Engineer: This site on a Roadblock/LC7 domain-containing protein from Rhodanobacteraceae combines a partly greasy helical face, a strand with backbone groups open to pairing, and loops bearing charges. How does one small protein satisfy all three? We have the target and a 67-residue minibinder.

Target: MNTIADKDYAAEAAVCQRHVDSLVATHTGIRGAVIATTDGFEIAAHVDSSVSVAKLAAMVSSLSALSEAVSRESKIGSSRDLMIDAESGRLLLVDASTGARKRVLAVLCDNRETLGQALWAVRSCREAILRELEGH

Starting binder: SREERIERLRLRLEIFKAFAARVLANGRDPETGIRFAVDGSRISPEVFARAADIHRRSLIRRIEELE

This is the structural model for those sequences.
């Protein structure tokens, strides 16, 4: 446990929250977004009020771990992203880690976003978050 | 806290087990299966099954270590 990390976490959470709010607001086909630690704790979320943020964070953290296990089984190194493509939409996960701080950004989009549009939006959001957290 | 970590690990285990079972059942039907891609490469059911087992065992071990 780390009480000092709780204070650092608050500043991090504010940055992450602004970016996920913007991502959902500016892309009509993006229905929700969450940033979580790889231990399954939410950092930021923009989801419908009927969605359990804790359950979503738990799910995406396990999907991130699964993606890493897949990469090891396939001997292709560390995983960069995971896509789950289903009938009514897609779930996209991208790594959003900085150094030892492991994070995953997950986005739920419907079929109004093409795969390319969704990937571009998610990767752009990640890059903006990492840039803001890195040094400014 | 330790208690929060155990609770979250148990939640992850329950959700992941149900999800993995559903994927394996659907992923064996090439016409209707859920599609997974890591770094743009689609994942075979065999690779998924092994990776899922690794993750499931990791969660169980972490719970046992904390309890």
């Amino acid at each position: 446990m780390n009480t000092i990390a709780d204070k650092d976490y608050a500043a991090e959470a504010a940055v992450c929250q602004r970016h996920v709010d913007s991502l959902v607001a500016t892309h009509t086909g993006i229905r929700g977004a969450v940033i979580a630690t790889t231990d399954g704790f939410e950092i930021a979320a923009h989801v419908d009020s009927s969605v359990s943020v804790a359950k979503l964070a738990a799910m995406v953290s396990s999907l991130s771990a699964l993606s890493e296990a897949v990469s090891r089984e396939s001997k292709i190194g560390s995983s960069r992203d995971l896509m789950i493509d289903a009938e009514s939409g897609r779930l996209l996960l991208v790594d959003a880690s900085t150094g030892a701080r492991k994070r995953v950004l997950a986005v739920l989009c419907d079929n109004r976003e093409t795969l390319g549009q969704a990937l571009w939006a998610v990767r752009s959001c990640r890059e903006a978050i990492l840039r803001e957290l890195e040094g400014h | 806290s330790r208690e929060e970590r155990i609770e979250r690990l148990r939640l992850r285990l329950e959700i992941f087990k149900a999800f993995a079972a559903r994927v394996l059942a659907n992923g064996r039907d090439p016409e209707t299966g859920i599609r997974f891609a890591v770094d743009g490469s689609r994942i075979s059911p065999e690779v998924f099954a092994r990776a899922a087992d690794i993750h499931r065992r990791s969660l169980i071990r972490r719970i046992e270590e904390l309890e």

Analyst: The binder lays two helices against the target and pairs a strand with it. All structures and binding changes here come from computation, with nothing measured in a lab. Each design is compared with the incumbent, the best so far.

Engineer: How would D39N, in the loop after the binder's first strand, change the interaction?

Analyst: It is predicted to strengthen it greatly. Binder Asp39 hydrogen-bonds to the backbone of target Arg80 and Asp81, but sits close to Asp81's negative charge. Asparagine keeps those bonds and adds one to the backbone of target Ser78. The likely benefit is that a neutral amide of similar size removes the repulsion and can donate hydrogen bonds. This design becomes the incumbent.

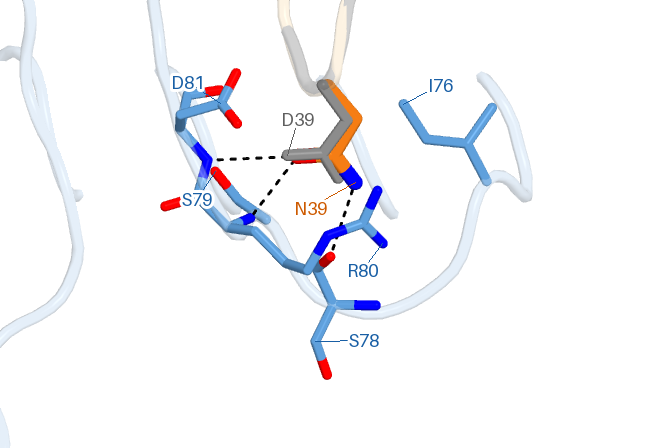
D39N is shown near target Ser78, Arg80 and Asp81, with the old side chain gray, the new one orange and target residues blue. In every panel, a dashed line is a polar contact in that particular model; the description keeps to bonds found in a majority of the models.

Engineer: If the R12Q variant were made, in the binder's first helix, would it lose grip?

Analyst: Yes, its predicted grip loosens. Glutamine still hydrogen-bonds to target Ser61 and Ser62 and touches Ala58, but loses arginine's packing against Asp39 and Ser61. A long, positive side chain probably suits the target's acidic loop better. The incumbent stays.

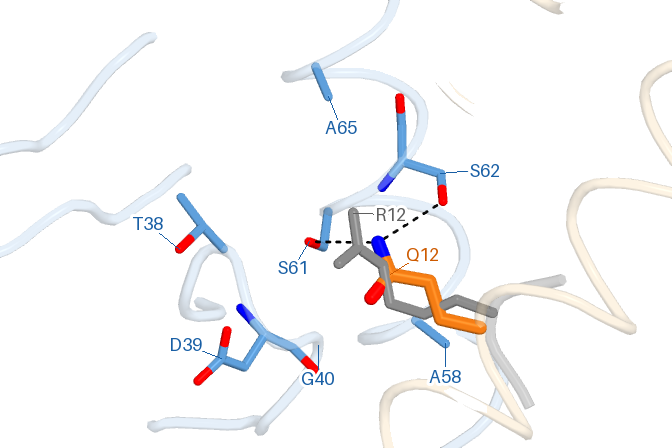
R12Q is shown with target Asp39, Ala58, Ser61 and Ser62.

Engineer: Is the effect of R35Q, on the binder's pairing strand, positive, negative or null?

Analyst: Null for predicted affinity. The salt bridge to target Asp85 disappears, while the backbone hydrogen bond to that residue survives. The bridge seems to add little, perhaps because water competes for both charges. Arg35 is retained.

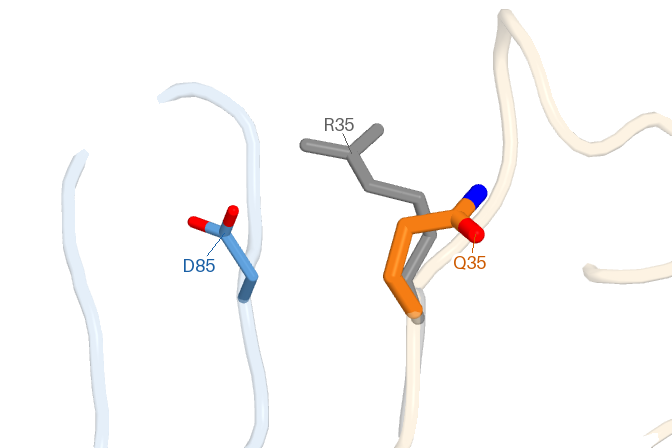
R35Q is shown beside target Asp85.

Engineer: Describe the binding consequence of V38N, at the end of that strand.

Analyst: Decline, and the predicted drop is large. Binder Val38 nestles against target Ser67, Val70, Ile76 and Ser79, whereas asparagine only grazes Ser79 and Asp81. An amide is costly to strip of water and probably a poor match for this partly nonpolar spot. Valine stays.

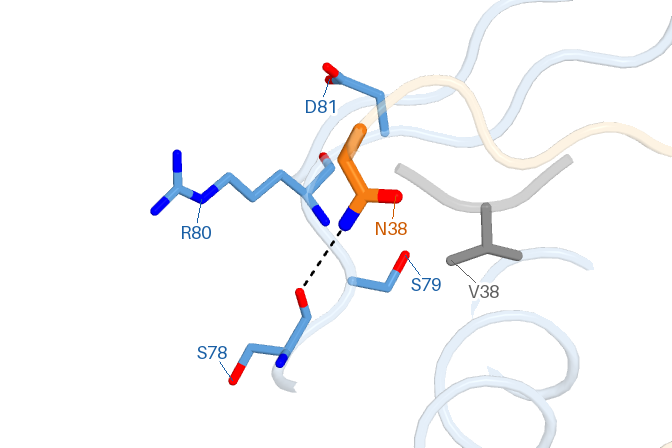
V38N is shown near target Ser79 and Asp81, with the old binder laid onto the new pose.

Engineer: Suppose I15L, in the first helix, and A37F, on the strand, were both present. Would this be a poorer binder?

Analyst: No, a better one by prediction. Leu15 keeps isoleucine's contact with target Lys55 but loses Met59. Phe37, like alanine, pairs with the backbone of target Met83 and packs against it. Leucine generally favors helices, and a ring could cover more methionine surface, but the contacts don't show which mutation helps. Both enter the incumbent.

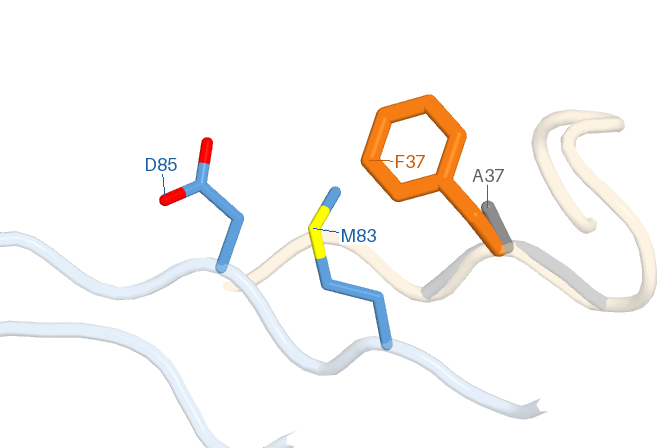
A37F is shown with target Met83 and Asp85.

Engineer: How would F16L, also in the first helix, change the interaction?

Analyst: It would weaken it sharply in the model. Binder Phe16 spans target Ser62 and Leu66, while leucine reaches only Leu66. Nearby, binder Arg12 loses packing against target Asp39 and Ser61. Contacts gained elsewhere don't compensate, which suggests that a smaller hydrophobic group cannot fill the ring's place. Phe16 remains.

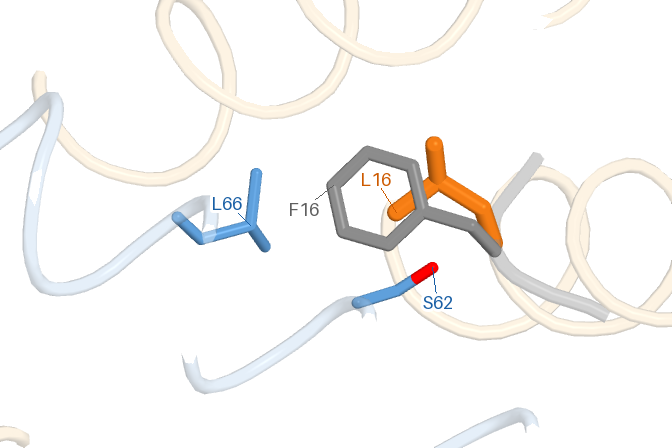
F16L is shown against target Ser62 and Leu66.

Engineer: With F37M on the strand and V47L in the second helix, would the binder lose grip?

Analyst: No, its computed grip stays about the same. Met37 preserves the backbone pairing and packing with target Met83. Leu47 keeps valine's contact with target Val70 and also reaches Glu73. These hydrophobic swaps are tolerated together, but the added contact brings no evident gain, and neither is carried forward.

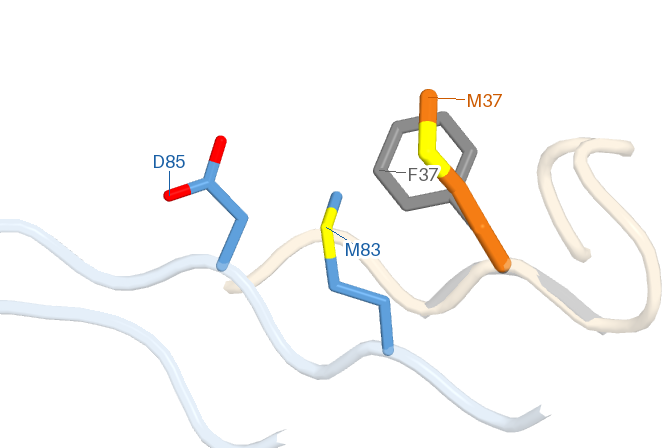
F37M is shown with target Met83 and Asp85.

Engineer: Is the effect of F48Y, in the second helix, positive, negative or null?

Analyst: Strongly negative for predicted affinity. Either ring packs against target Leu66, and binder Ile54 loses its contact with target Glu73, which hardly explains so large a drop. The added hydroxyl may be crowded or buried without a partner. The incumbent keeps Phe48.

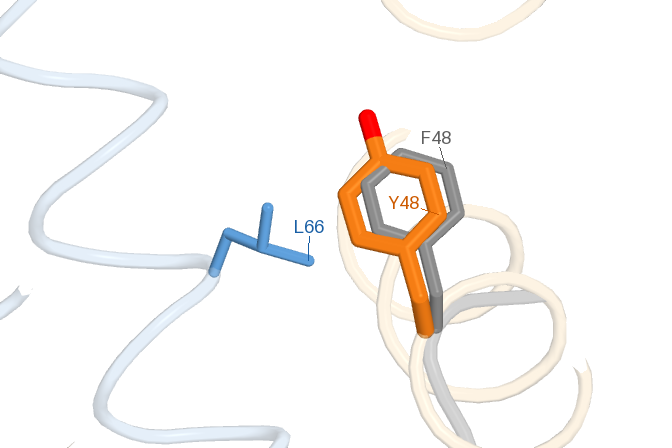
F48Y is shown beside target Leu66.

Engineer: Give me a verdict on the consequence of N39F in the loop together with A51L in the second helix.

Analyst: Decline, a steep one in the prediction. The model cannot place this design reliably, so its new contacts are unknown. Phenylalanine cannot make Asn39's side-chain hydrogen bonds to the target backbone, and leucine may be too big where Ala51 meets target Ala69 and Val70. Either or both could be responsible, and neither is kept.

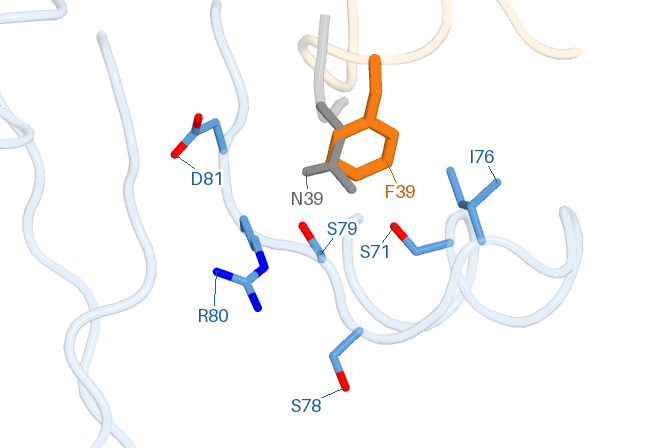
N39F is shown with target Ser78, Ser79, Arg80 and Asp81.

Engineer: Suppose F16Q were present in the first helix. Would this be a poorer binder?

Analyst: Yes, it is expected to be much poorer. Glutamine finds no stable contact with the target, giving up the ring's packing on Ser62 and Leu66. Together with the leucine result, this suggests the position needs a broad nonpolar surface. The incumbent is unchanged.

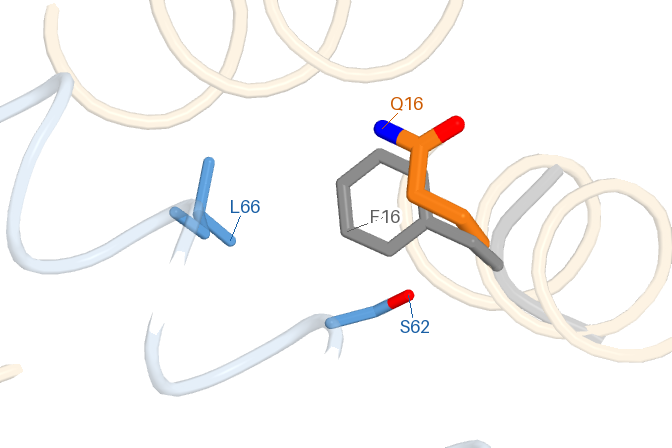
F16Q is shown with target Ser62 and Leu66.

Engineer: How would F37Y, on the strand, change the interaction?

Analyst: It likely wouldn't change predicted binding. Tyrosine keeps both the backbone bond and the packing with target Met83. The same hydroxyl that is costly at binder position 48 is tolerated here, perhaps because it can face water. Phe37 stays.

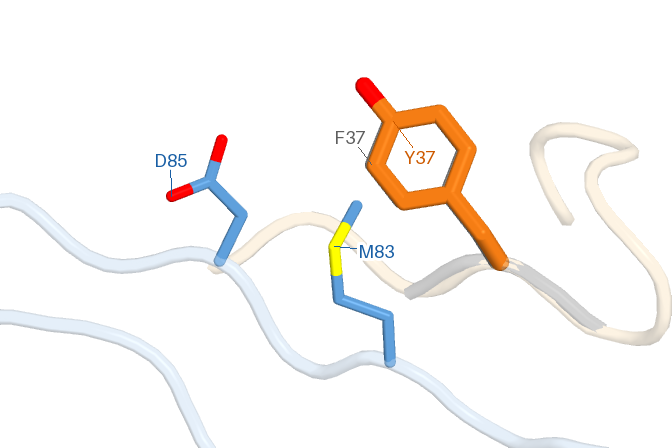
F37Y is shown with target Met83 and Asp85.

Engineer: If the neighboring F36I variant were made, would it lose grip?

Analyst: No, its modelled grip tightens. In the incumbent, Phe36 rests on target Ile84, whereas isoleucine rests on Leu82. Binder Phe19 now reaches Ile84, and binder Val38 gains Leu82. A smaller, beta-branched residue suits a strand and may let its neighbors settle more closely. This design is the new incumbent.

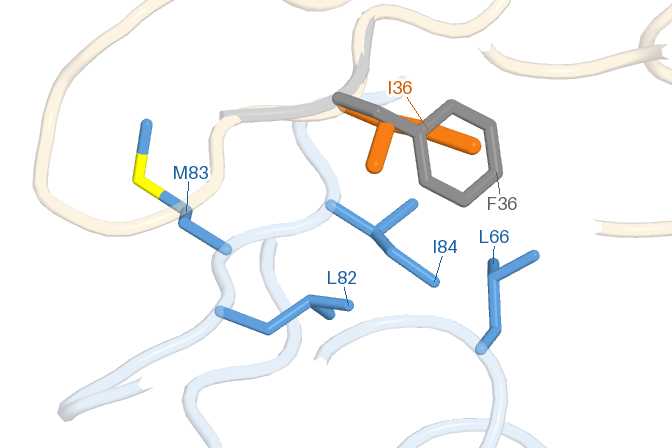
F36I is shown among target Leu66, Leu82, Met83 and Ile84.

Engineer: Is the combined effect of R8L in the first helix and L59F in the second positive, negative or null?

Analyst: Negative, with a large fall in predicted affinity. Binder Arg8 forms a salt bridge with target Glu42, hydrogen-bonds to the backbone of Gly40 and packs against Gly40 and Phe41. Leucine merely brushes Phe41. At binder position 59, both residues scarcely reach target Ser62. Losing the arginine is the more visible explanation, but the mutations aren't separated. Both are dropped.

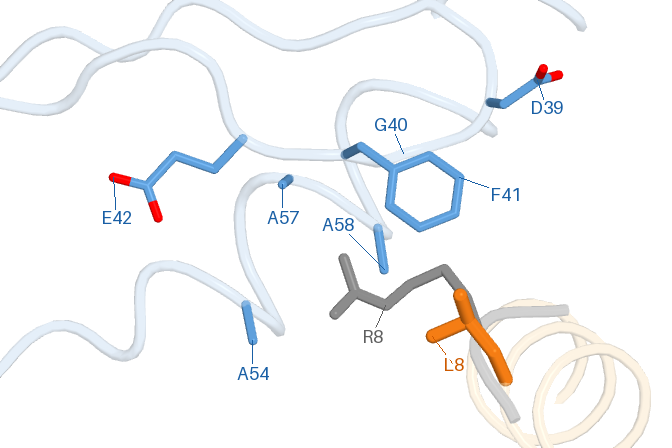
R8L is shown near target Gly40, Phe41 and Glu42.

Engineer: What is the binding consequence of R12Q on the present incumbent?

Analyst: Decline, according to the prediction. Glutamine again holds the side-chain bonds to target Ser61 and Ser62, but loses arginine's bonds to the backbone of Thr38 and Ser61 and its packing on Asp39. Binder Arg8 also slips off target Gly40. Bonding to the serines alone appears insufficient, so Arg12 stays.

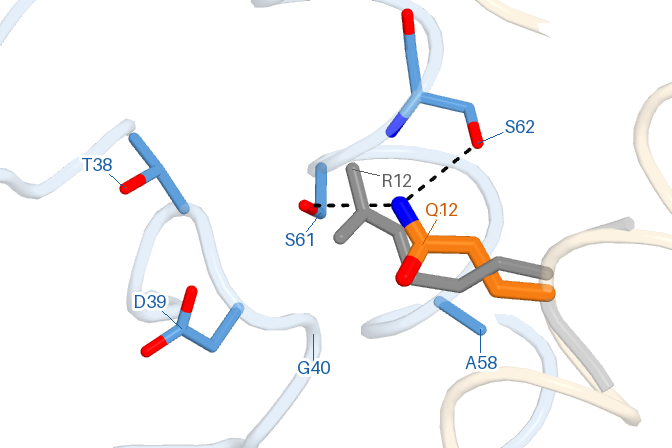
R12Q is shown with target Thr38, Asp39, Ser61 and Ser62.

Engineer: Suppose R35Q were present on this incumbent. Would it become a poorer binder?

Analyst: No, it is predicted to be about as good as before. The salt bridge and packing with target Asp85 go, and the backbone bond persists. That again suggests the strand pairing matters more here than the charge. The mutation isn't adopted.

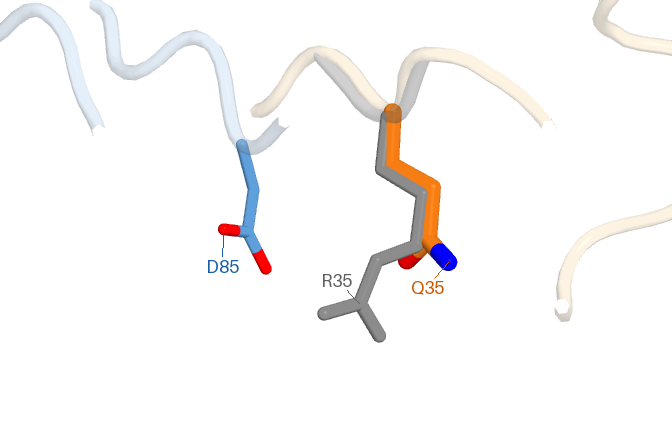
R35Q is shown next to target Asp85.

Engineer: How would A51G, in the second helix, change the interaction?

Analyst: The model expects little or no change. Alanine's methyl packs against target Ala69 and Val70, while glycine makes only glancing contact with them and Leu66. The methyl seems dispensable, though removing it offers no advantage. Ala51 is kept.

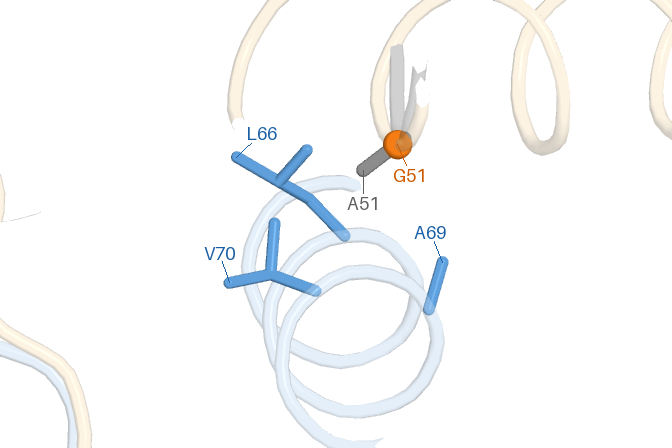
A51G is shown opposite target Leu66, Ala69 and Val70.

Engineer: If the E4V variant were made, near the start of the first helix, would it lose grip?

Analyst: No, its predicted grip holds about level. Valine packs on target Phe41, which glutamate hardly reaches, but binder Arg5 loses its own contact with that ring. One peripheral contact may simply replace another, and the incumbent stands.

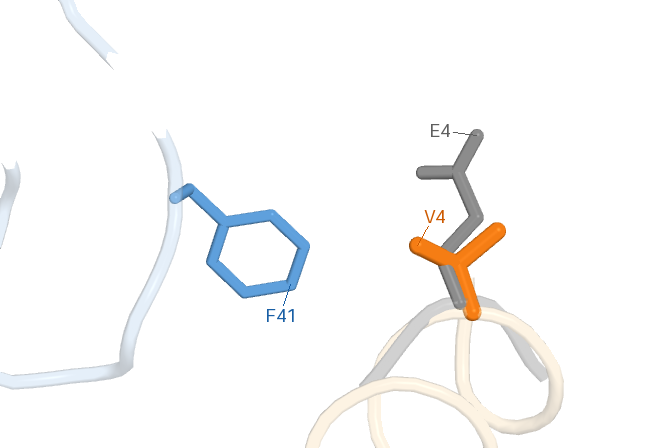
E4V is shown beside target Phe41.

Engineer: Which design comes out best overall?

Analyst: The one carrying I15L, F36I, A37F and D39N. It is predicted to bind far better than the start, and its modelled interface is confident.

Final binder: SREERIERLRLRLELFKAFAARVLANGRDPETGIRIFVNGSRISPEVFARAADIHRRSLIRRIEELE

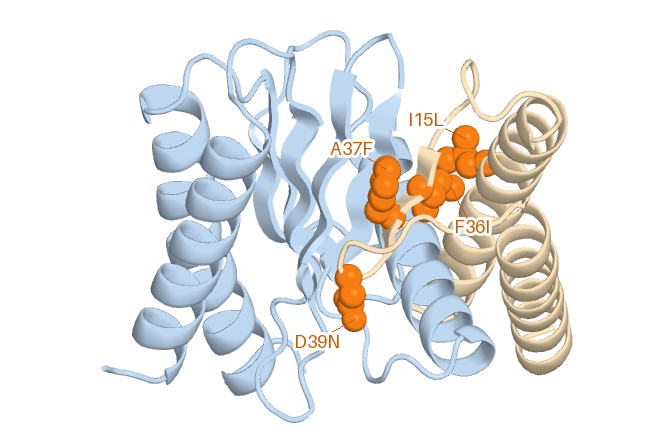
The whole final complex is shown with the target pale blue, the binder pale orange and side chains that differ from the start as orange spheres.

Engineer: So what does this target want from a binder?

Analyst: The predictions favor a hydrophobic center with well-matched polar edges. In the center, binder Phe16 and Phe48 meet target Leu66, Val38 meets Val70, and the compact Ile36 meets Leu82. They disfavor a smaller or polar residue at binder position 16, a hydroxyl on the ring at 48 and an amide at 38.

At one edge, they favor neutral Asn39, bonding to the target backbone without placing a negative charge beside Asp81. At the other, they favor long, positive side chains facing the target's acidic loop: Arg12, and probably Arg8, whose replacement comes only with a second mutation.

The binder's strand pairs with the backbone of target Met83 and Asp85, with latitude in the side chains: arginine or glutamine at 35, and phenylalanine, tyrosine or probably methionine at 37. Leu15 is favored only jointly with Phe37. Position 4 tolerates valine and position 51 glycine, but the predictions warn against adding bulk at 39 and 51 together.